A cysteine in a tight loop gives this target its character. The target is a rhodanese domain-containing protein from the cricket Gryllus longicercus, and in the rhodanese family such a loop typically holds the catalytic cysteine. The binder is a minibinder of 68 residues, mostly helical. Everything below, the poses and the rankings alike, is a computer model's opinion of the interface; none of it has been measured at the bench.

Target sequence: MENLLWRIIFAFFLAYLSQVMTESVTSDMLLNYEDIVRLTGEKSIILIDVRQPHELQETGVLPTSINIPLNNLKTALESLSSEEFQKKYGIPLPDKNAPLVFTCRSGNRSMKALLTALELGFKDAKHYAGGYLDWEKNKGLSEKKEKH

Starting binder sequence: DNQYIKLILMMGERQLEKLYKIFQRLAEESGGGLREIFLQAMREIKETLRIIKKLIKAIDDEDGDDDD

Structure prediction before any mutation:
């Protein structure tokens, strides 16, 4: 059963939520292959692969990436000291302005990782929308062109 | 782009889940007409979440398989 007054109140509620949502996420947070090549070449990002370790063993890794499986990500960013983080992942704990870029197999897990980082207050977080599948596809095309 | 729409929808999903839990707690601490207002809000949020999940699934089906 719907009540007209209640529908109006809920519509204002959704309008407020929509404003919060659109202020929190922007389209420049979705990176493509060329972005990843450029940013890793500049050494201007911290690239975090959120796949499980066995997936990295099976396929390989993107250059410069560190591995923090998705299920460990919140604890790693929120609860570890900088020393514990460095011992586990090889770099100091990133500060809230660090340029984090998440990647996974095809983009779904890294999109979840991006949202988690935003909720934890990381202000410069993005994700590689195509993931390792896109990386492999584009690298294979580049290698075929080079061999000509 | 469907991936940007998906990002917005997933953020909305997370925010609505948080809001649902807030109204649940408020309903537990309330009675009478105020409690019924919070329960109605929870029902509307649940229906909105159902719609959002269907939209995300439609985008996933159009763009291919899920990431594991």

The cysteine is C104 of the target, and around it lie R105, S106, G107, N108 and R109. The rest of the site is largely greasy: W6, F10, F13, L14, L17 and M21 along one stretch, V25 and L30 beyond it, and M111, L114 and L115 on another helix. E119 is the only acid in the site. In the starting model, the binder's helix 1 covers the middle of this surface, its helix 2 reaches W6 and F10, and D67, in the tail, meets the cysteine loop. This design is the first template, and a mutation joins the template only when its variant ranks higher.

## Variant 1: Y4L

What happens when Y4, near the start of the binder's helix 1, becomes leucine? The variant ranks lower than the template, so Y4 stays. In the template, Y4 hydrogen-bonds to the backbone of target V25 and lies against V25, T26, S27 and L30. L4 keeps only S27. Leucine has no polar group in its side chain, so the loss of the hydrogen bond is unsurprising, and the lost greasy contacts probably add to the harm. Some of D67's hydrogen bonding to R105 and S106 also disappears.

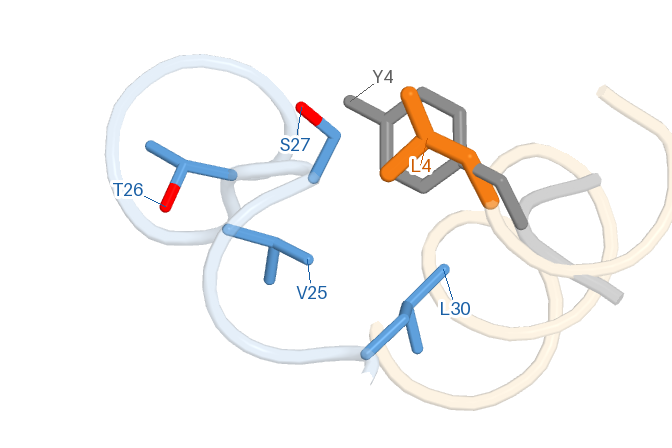
Y4L in close-up, with the old side chain in gray, the new one in orange and target residues V25, T26, S27 and L30 in blue. Only one of the repeated predictions is pictured each time, with dashes for its possible hydrogen bonds; a bond that most other predictions lack is treated as absent in the text.

## Variant 2: R14Q and E44G

Can the binder swap two charged residues for uncharged ones, R14Q in helix 1 and E44G in helix 2? Predicted affinity decreases, and the template is unchanged. R14 forms a salt bridge with target E119, hydrogen-bonds to T116 and to the backbone of K112, and touches L115. E44 lies against W6 and F10 and pairs with R7. The model cannot place either replacement with confidence. Losing both charges is a likely reason, though the pair cannot show which loss matters more.

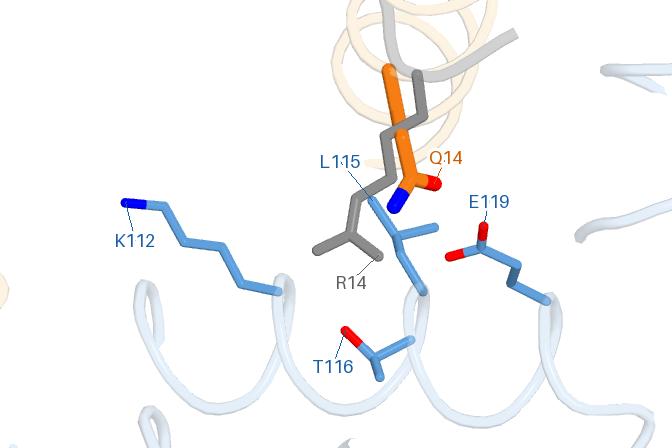
R14Q in close-up, with target residues K112, L115, T116 and E119.

## Variant 3: T48S, D67E and D68Q

How does the binder respond to T48S in helix 2 together with D67E and D68Q in the tail? These mutations are expected to hurt, and none is kept. D67 starts out deeply involved with the cysteine loop: it contacts C104, R105, S106 and N108, hydrogen-bonds around R105, S106 and G107, and forms a salt bridge with R109. E67 holds none of this steadily, and Q68 loses D68's light touch on R109. S48 still grazes F10. Glutamate carries the same charge as aspartate but is longer, so size may matter here, although the three changes are not separated.

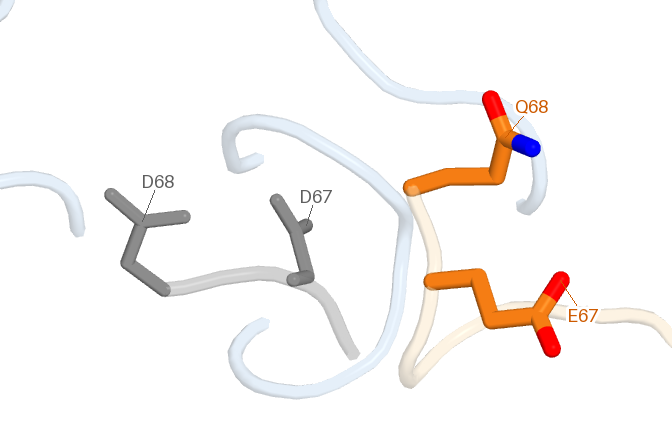
D67E and D68Q in close-up, with the old binder laid onto the new pose and no target residue close enough to be drawn.

## Variant 4: L7V

Does it matter if L7, in the middle of helix 1's contact face, becomes valine? The variant ranks far lower, and L7 remains in the template. L7 sits among target residues V25, M111, L114 and L115, whereas V7 has no reliable position in the model. Both side chains are greasy, but valine is smaller, so it probably fills this pocket less well. With only one mutation here, the predicted drop belongs to it alone.

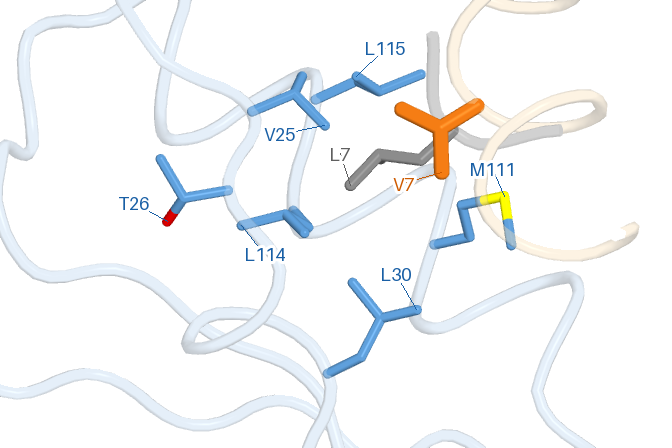
L7V in close-up, with target residues V25, T26, L30, M111, L114 and L115.

## Variant 5: I8V and G12Q

What do I8V and G12Q, one helical turn apart in helix 1, do together? They are predicted to be harmless: the variant ranks level with the template, which does not change. I8 only brushes M21 and V25, and V8 is just as light on T22 and V25. Q12 gains a hydrogen bond to target S18 and a firmer contact with M21, while D67 loses its hydrogen bond to the backbone of R105. The gains and the loss may offset each other, but the contacts do not settle it.

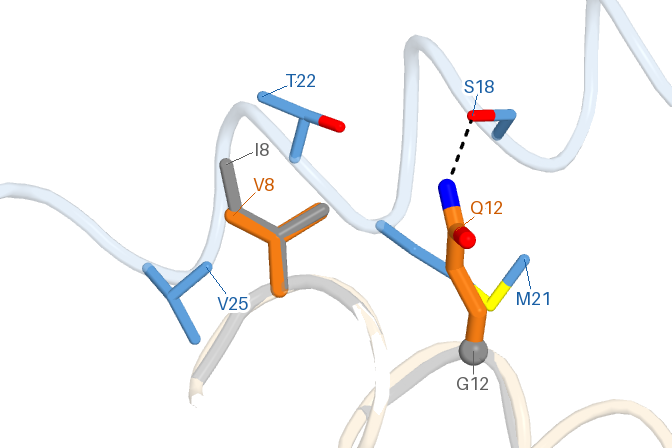
I8V and G12Q in close-up, with target residues S18, M21, T22 and V25.

## Variant 6: Y4W, K6L and L7F

Could helix 1 carry a greasier, bulkier opening turn, with Y4W, K6L and L7F together? The predicted loss is large, and the template keeps Y4, K6 and L7. In the template, Y4 covers V25 to S27 and L30, K6 hydrogen-bonds to N108 and touches M111, and L7 fills the space between V25 and the leucines of the neighboring helix. None of the three replacements is placed with confidence. Leucine at position 6 cannot make K6's hydrogen bond, which may contribute, but the blame cannot be divided.

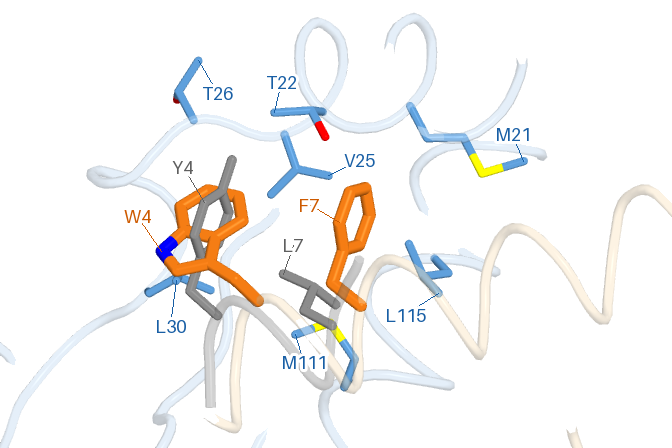
Y4W and L7F in close-up, with target residues M21, T22, V25, T26, L30, M111 and L115.

## Variant 7: I8R and M11Y

What if helix 1 takes on two side chains that are both large and polar, I8R and M11Y? Predicted affinity increases, and both mutations enter the template. R8 hydrogen-bonds to target T22 and lies along V25, where I8 made only glancing contact. Y11 keeps M11's contacts with M21, V25 and L115 and adds S24, including a hydrogen bond. A fair inference is that polar groups suit T22 and S24 at the edge of the greasy patch. The two mutations arrive together, so neither earns the credit alone, and D67 gives up a hydrogen bond to the backbone of G107.

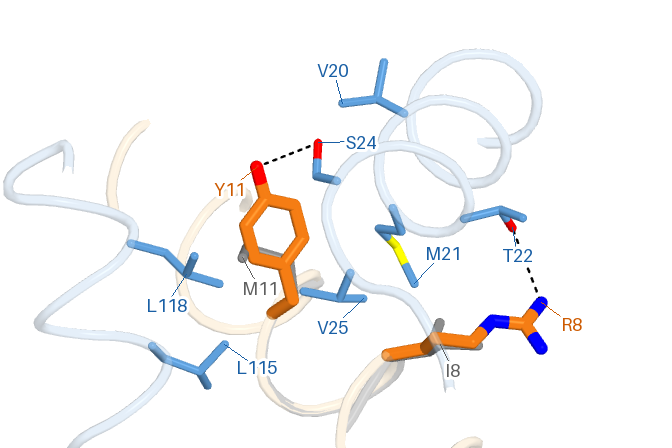
I8R and M11Y in close-up, with target residues V20, M21, T22, S24, V25, L115 and L118.

## Variant 8: Q3L, Y11Q and T48A

With R8 and Y11 now in the template, how does it take Q3L, Y11Q and T48A? The set is predicted to be harmful, by a wide margin, and is dropped. L3 makes a fuller contact with M111 than Q3 did. Q11 still hydrogen-bonds to S24 and touches L115, but it loses M21 and V25, perhaps because glutamine lacks tyrosine's aromatic ring. A48 only grazes F13. Contacts from Q15, A41 and E44 to L17, W6 and F10 also go, so the damage spreads beyond the mutated positions.

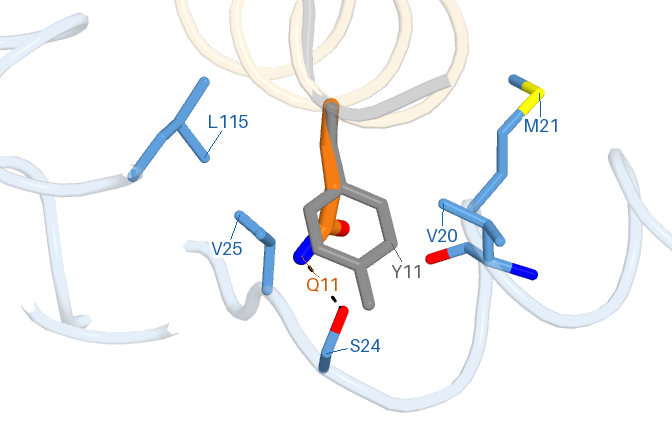
Y11Q in close-up, with target residues V20, M21, S24, V25 and L115.

## Variant 9: Y4E, K6F and Q40Y

Where do Y4E and K6F in helix 1, with Q40Y in helix 2, leave the interface? Far down the predicted ranking, so the template stands. Y4 loses its place over V25, T26, S27 and L30, K6 its hydrogen bond to N108, and Q40 its contact with W6; the model is unsure where any of the new side chains goes. Putting a negative charge on a mostly greasy patch is a plausible problem at position 4, but the other two mutations could share the blame.

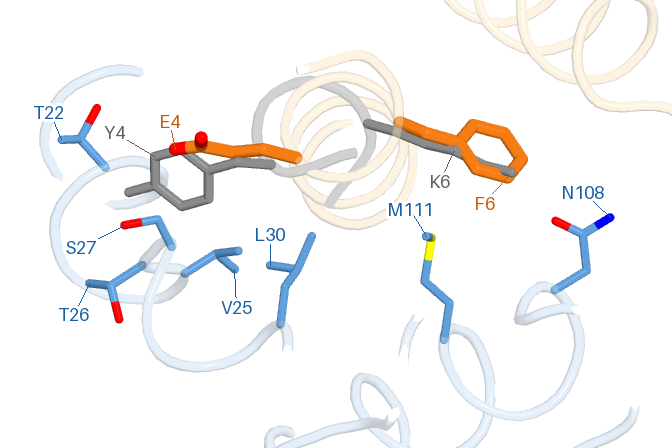
Y4E and K6F in close-up, with target residues T22, V25, T26, S27, L30, N108 and M111.

## Variant 10: Y4N, Y11L and I37L

Do Y4N and Y11L in helix 1, plus I37L in helix 2, suit the target? The model expects them to hurt badly, and all three are left out. Y4 and Y11 both contact V25 and both hydrogen-bond in the template, Y4 to the backbone of V25 and Y11 to S24. I37 merely brushes W6. After the change, no replacement has a dependable position. Asparagine is smaller and more polar than tyrosine, and leucine cannot hydrogen-bond through its side chain, so both may contribute.

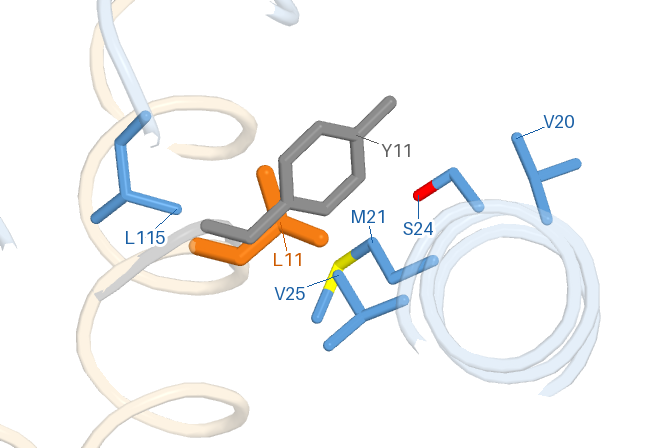
Y11L in close-up, with target residues V20, M21, S24, V25 and L115.

## Variant 11: Y4L

How does Y4L fare when the neighboring positions carry R8 and Y11? This time the variant ranks higher, and L4 joins the template. The hydrogen bond to the backbone of V25 is lost, as before, but L4 now keeps V25, T26, S27 and L30. Q3 also reaches M111, and R8 gains M21 and a hydrogen bond to the backbone of T22. Leucine's greasy side chain seems enough here when those contacts survive. The same mutation ranked lower in the original template, so its value appears to depend on the residues around it.

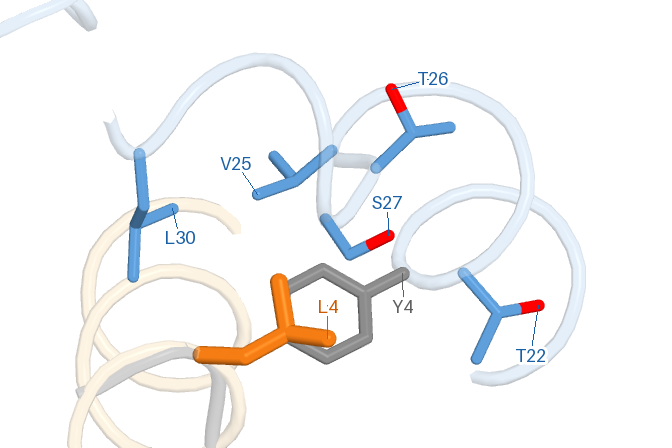
Y4L in close-up, with target residues T22, V25, T26, S27 and L30.

## Variant 12: L4I, R14K and L19V

Are three conservative swaps in helix 1, L4I, R14K and L19V, interchangeable with what they replace? Not according to the prediction: the variant ranks lower, and L4, R14 and L19 stay. I4 touches the same residues as L4. K14 keeps L115 but loses the salt bridge with E119 and the hydrogen bonds to T116 and the backbone of K112. V19 no longer holds F13, and K18 drops its own salt bridge with E119. Lysine's positive charge alone does not seem to replace arginine here, though the mutations were not tested singly.

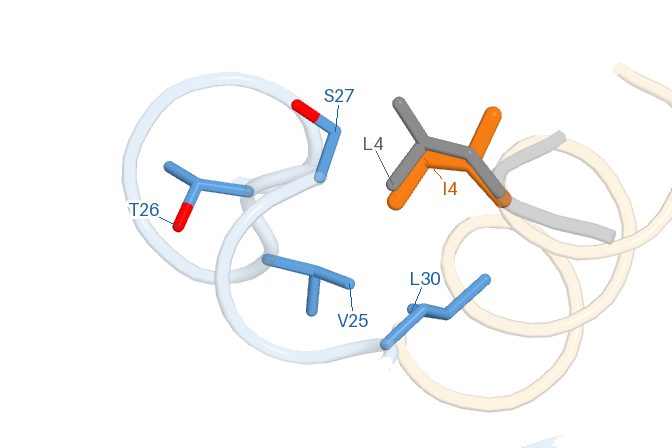
L4I in close-up, with target residues V25, T26, S27 and L30.

## Variant 13: T48I

Would a greasy residue serve better than T48 in helix 2? T48I leaves the predicted ranking about where it was, and T48 stays. T48 just skims F10 and L14, while I48 settles against both, as expected of a larger, greasier side chain. D68 also gains contact with R105 and hydrogen bonds to the backbones of R105 and S106. Why these additions bring no predicted gain is not clear from the contacts.

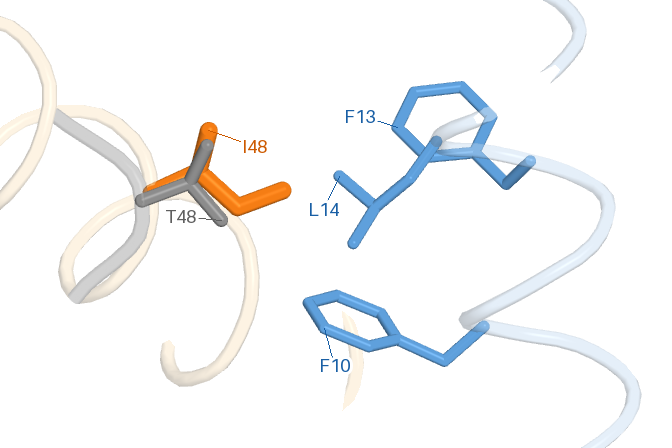
T48I in close-up, with target residues F10, F13 and L14.

## Variant 14: R8F

Can an aromatic ring replace the arginine at position 8? R8F ranks far lower, and R8 is retained. R8 lies against M21, T22 and V25 and hydrogen-bonds to the backbones of T22 and V25. F8 keeps V25 alone, and nearby L4 loses V25 and T26. Phenylalanine's side chain cannot form those hydrogen bonds, which is the likeliest reason for the predicted drop.

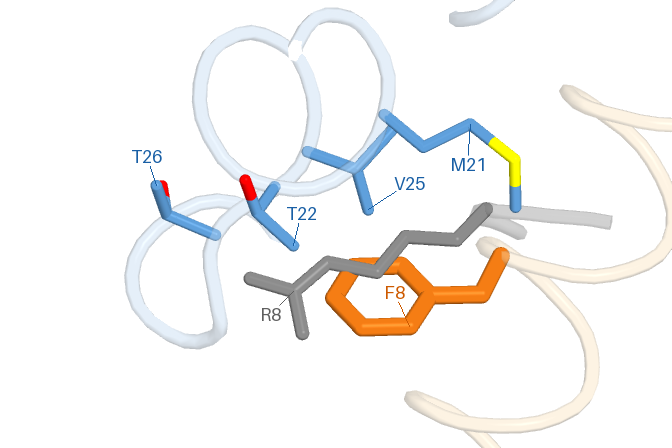
R8F in close-up, with target residues M21, T22, V25 and T26.

## Variant 15: E29A, T48I and I52V

What becomes of T48I when E29A and I52V come with it? Predicted affinity holds steady, and the template is unaltered. I48 reaches F10, F13 and L14, and D68 gains contacts around S106 and N108. Positions 29 and 52 have no steady target contact before or after. As with T48I alone, the richer contacts do not lift the ranking, and the model offers no clear reason.

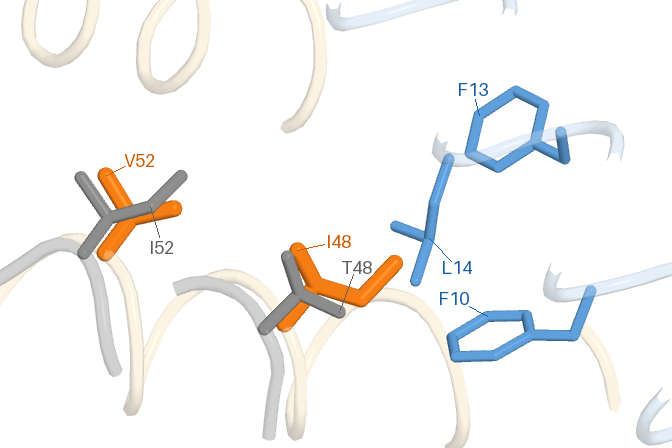
T48I and I52V in close-up, with target residues F10, F13 and L14.

## Variant 16: Q15I, E29S and G33L

Do Q15I and E29S in helix 1, with G33L at the start of helix 2, change the picture? The trio is predicted to be helpful, and all three mutations are carried forward. The contacts say little about why. Both Q15 and I15 rest on L17, positions 29 and 33 have no steady contact with the target, and Y11 even loses its hydrogen bond to S24. A greasier residue against L17 may help, but G33L or E29S could equally act within the binder itself.

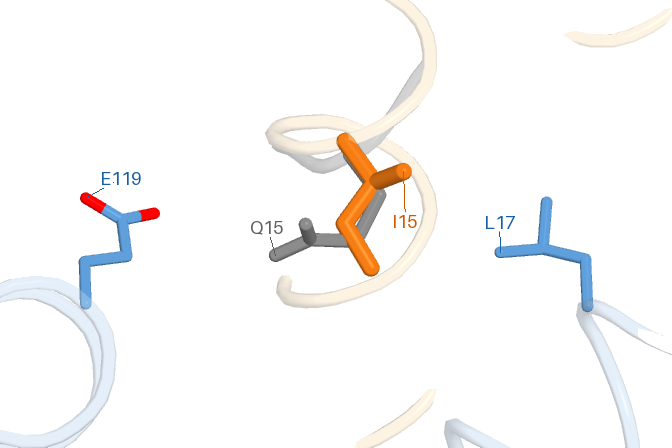
Q15I in close-up, with target residues L17 and E119.

## Variant 17: T48I

Does T48I behave differently now that I15, S29 and L33 are in place? It ranks level with the template again, and T48 remains. I48 takes a firmer hold on F10 and L14 than T48 does, in keeping with its greasier side chain. The model accepts the swap without rewarding it.

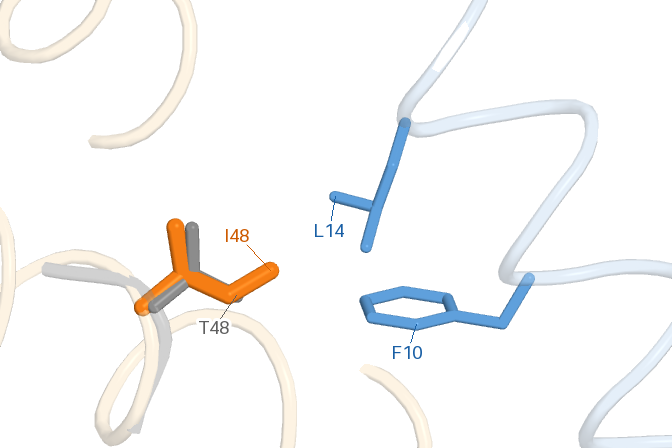
T48I in close-up, with target residues F10 and L14.

## Variant 18: L4E and E44P

What do L4E in helix 1 and E44P in helix 2 do to the current template? Together they are expected to hurt severely, and neither is kept. L4 covers V25, T26, S27 and L30, but E4 holds only S27, a plausible result of placing a charge against greasy residues. P44 touches F10 and also W6, so its contacts do not look like the weak point, though proline often disturbs helices. R8 also loses its hydrogen bond to the backbone of T22. The two effects cannot be separated.

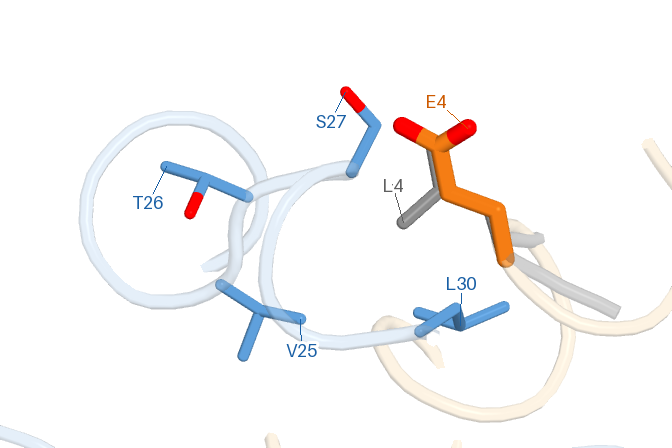
L4E in close-up, with target residues V25, T26, S27 and L30.

## What this target wants from a binder

The best design overall is the template that came out of variant 16. It differs from the start by Y4L, I8R, M11Y, Q15I, E29S and G33L, and it is predicted to rank far above it.

Final binder sequence: DNQLIKLRLMYGERILEKLYKIFQRLAESSGGLLREIFLQAMREIKETLRIIKKLIKAIDDEDGDDDD

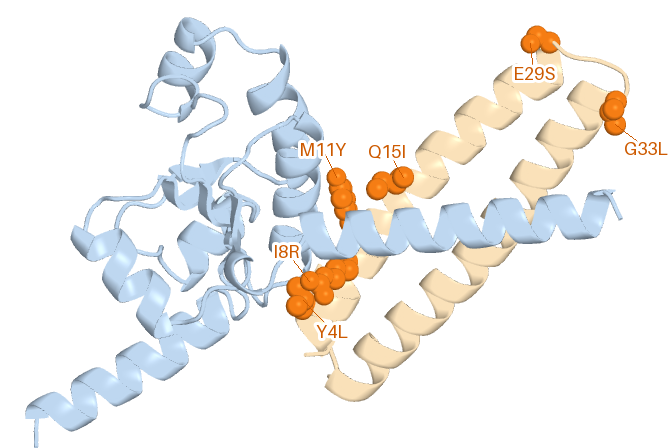
The whole final complex, with the target in pale blue, the binder in pale orange and the side chains that differ from the start as orange spheres.

The predictions favor a helix 1 that is greasy at its center and polar at chosen points. Position 7 wants leucine against V25, M111 and L115; valine alone is costly. Position 4 favors leucine once R8 and Y11 are present, although tyrosine ranked higher before that, and the variants with glutamate there did badly in company with other mutations. Position 8 favors arginine, which can hydrogen-bond near T22 and V25, and phenylalanine is a poor substitute. Tyrosine looks good at position 11, but every test there was part of a set.

Charge matters at the edges. The models favor arginine at position 14, facing E119, and aspartate at position 67, by the cysteine loop; replacements at both ranked lower, always alongside other changes. Lysine at position 6, near N108, has similar, equally shared support. In helix 2, position 48 tolerates isoleucine without gaining from it.

The predictions advise against trimming L7, removing R8's hydrogen bonding, or placing a negative charge over V25 and L30. They also suggest that added contacts do not guarantee a better ranking, and that a mutation is worth retrying when its neighbors change.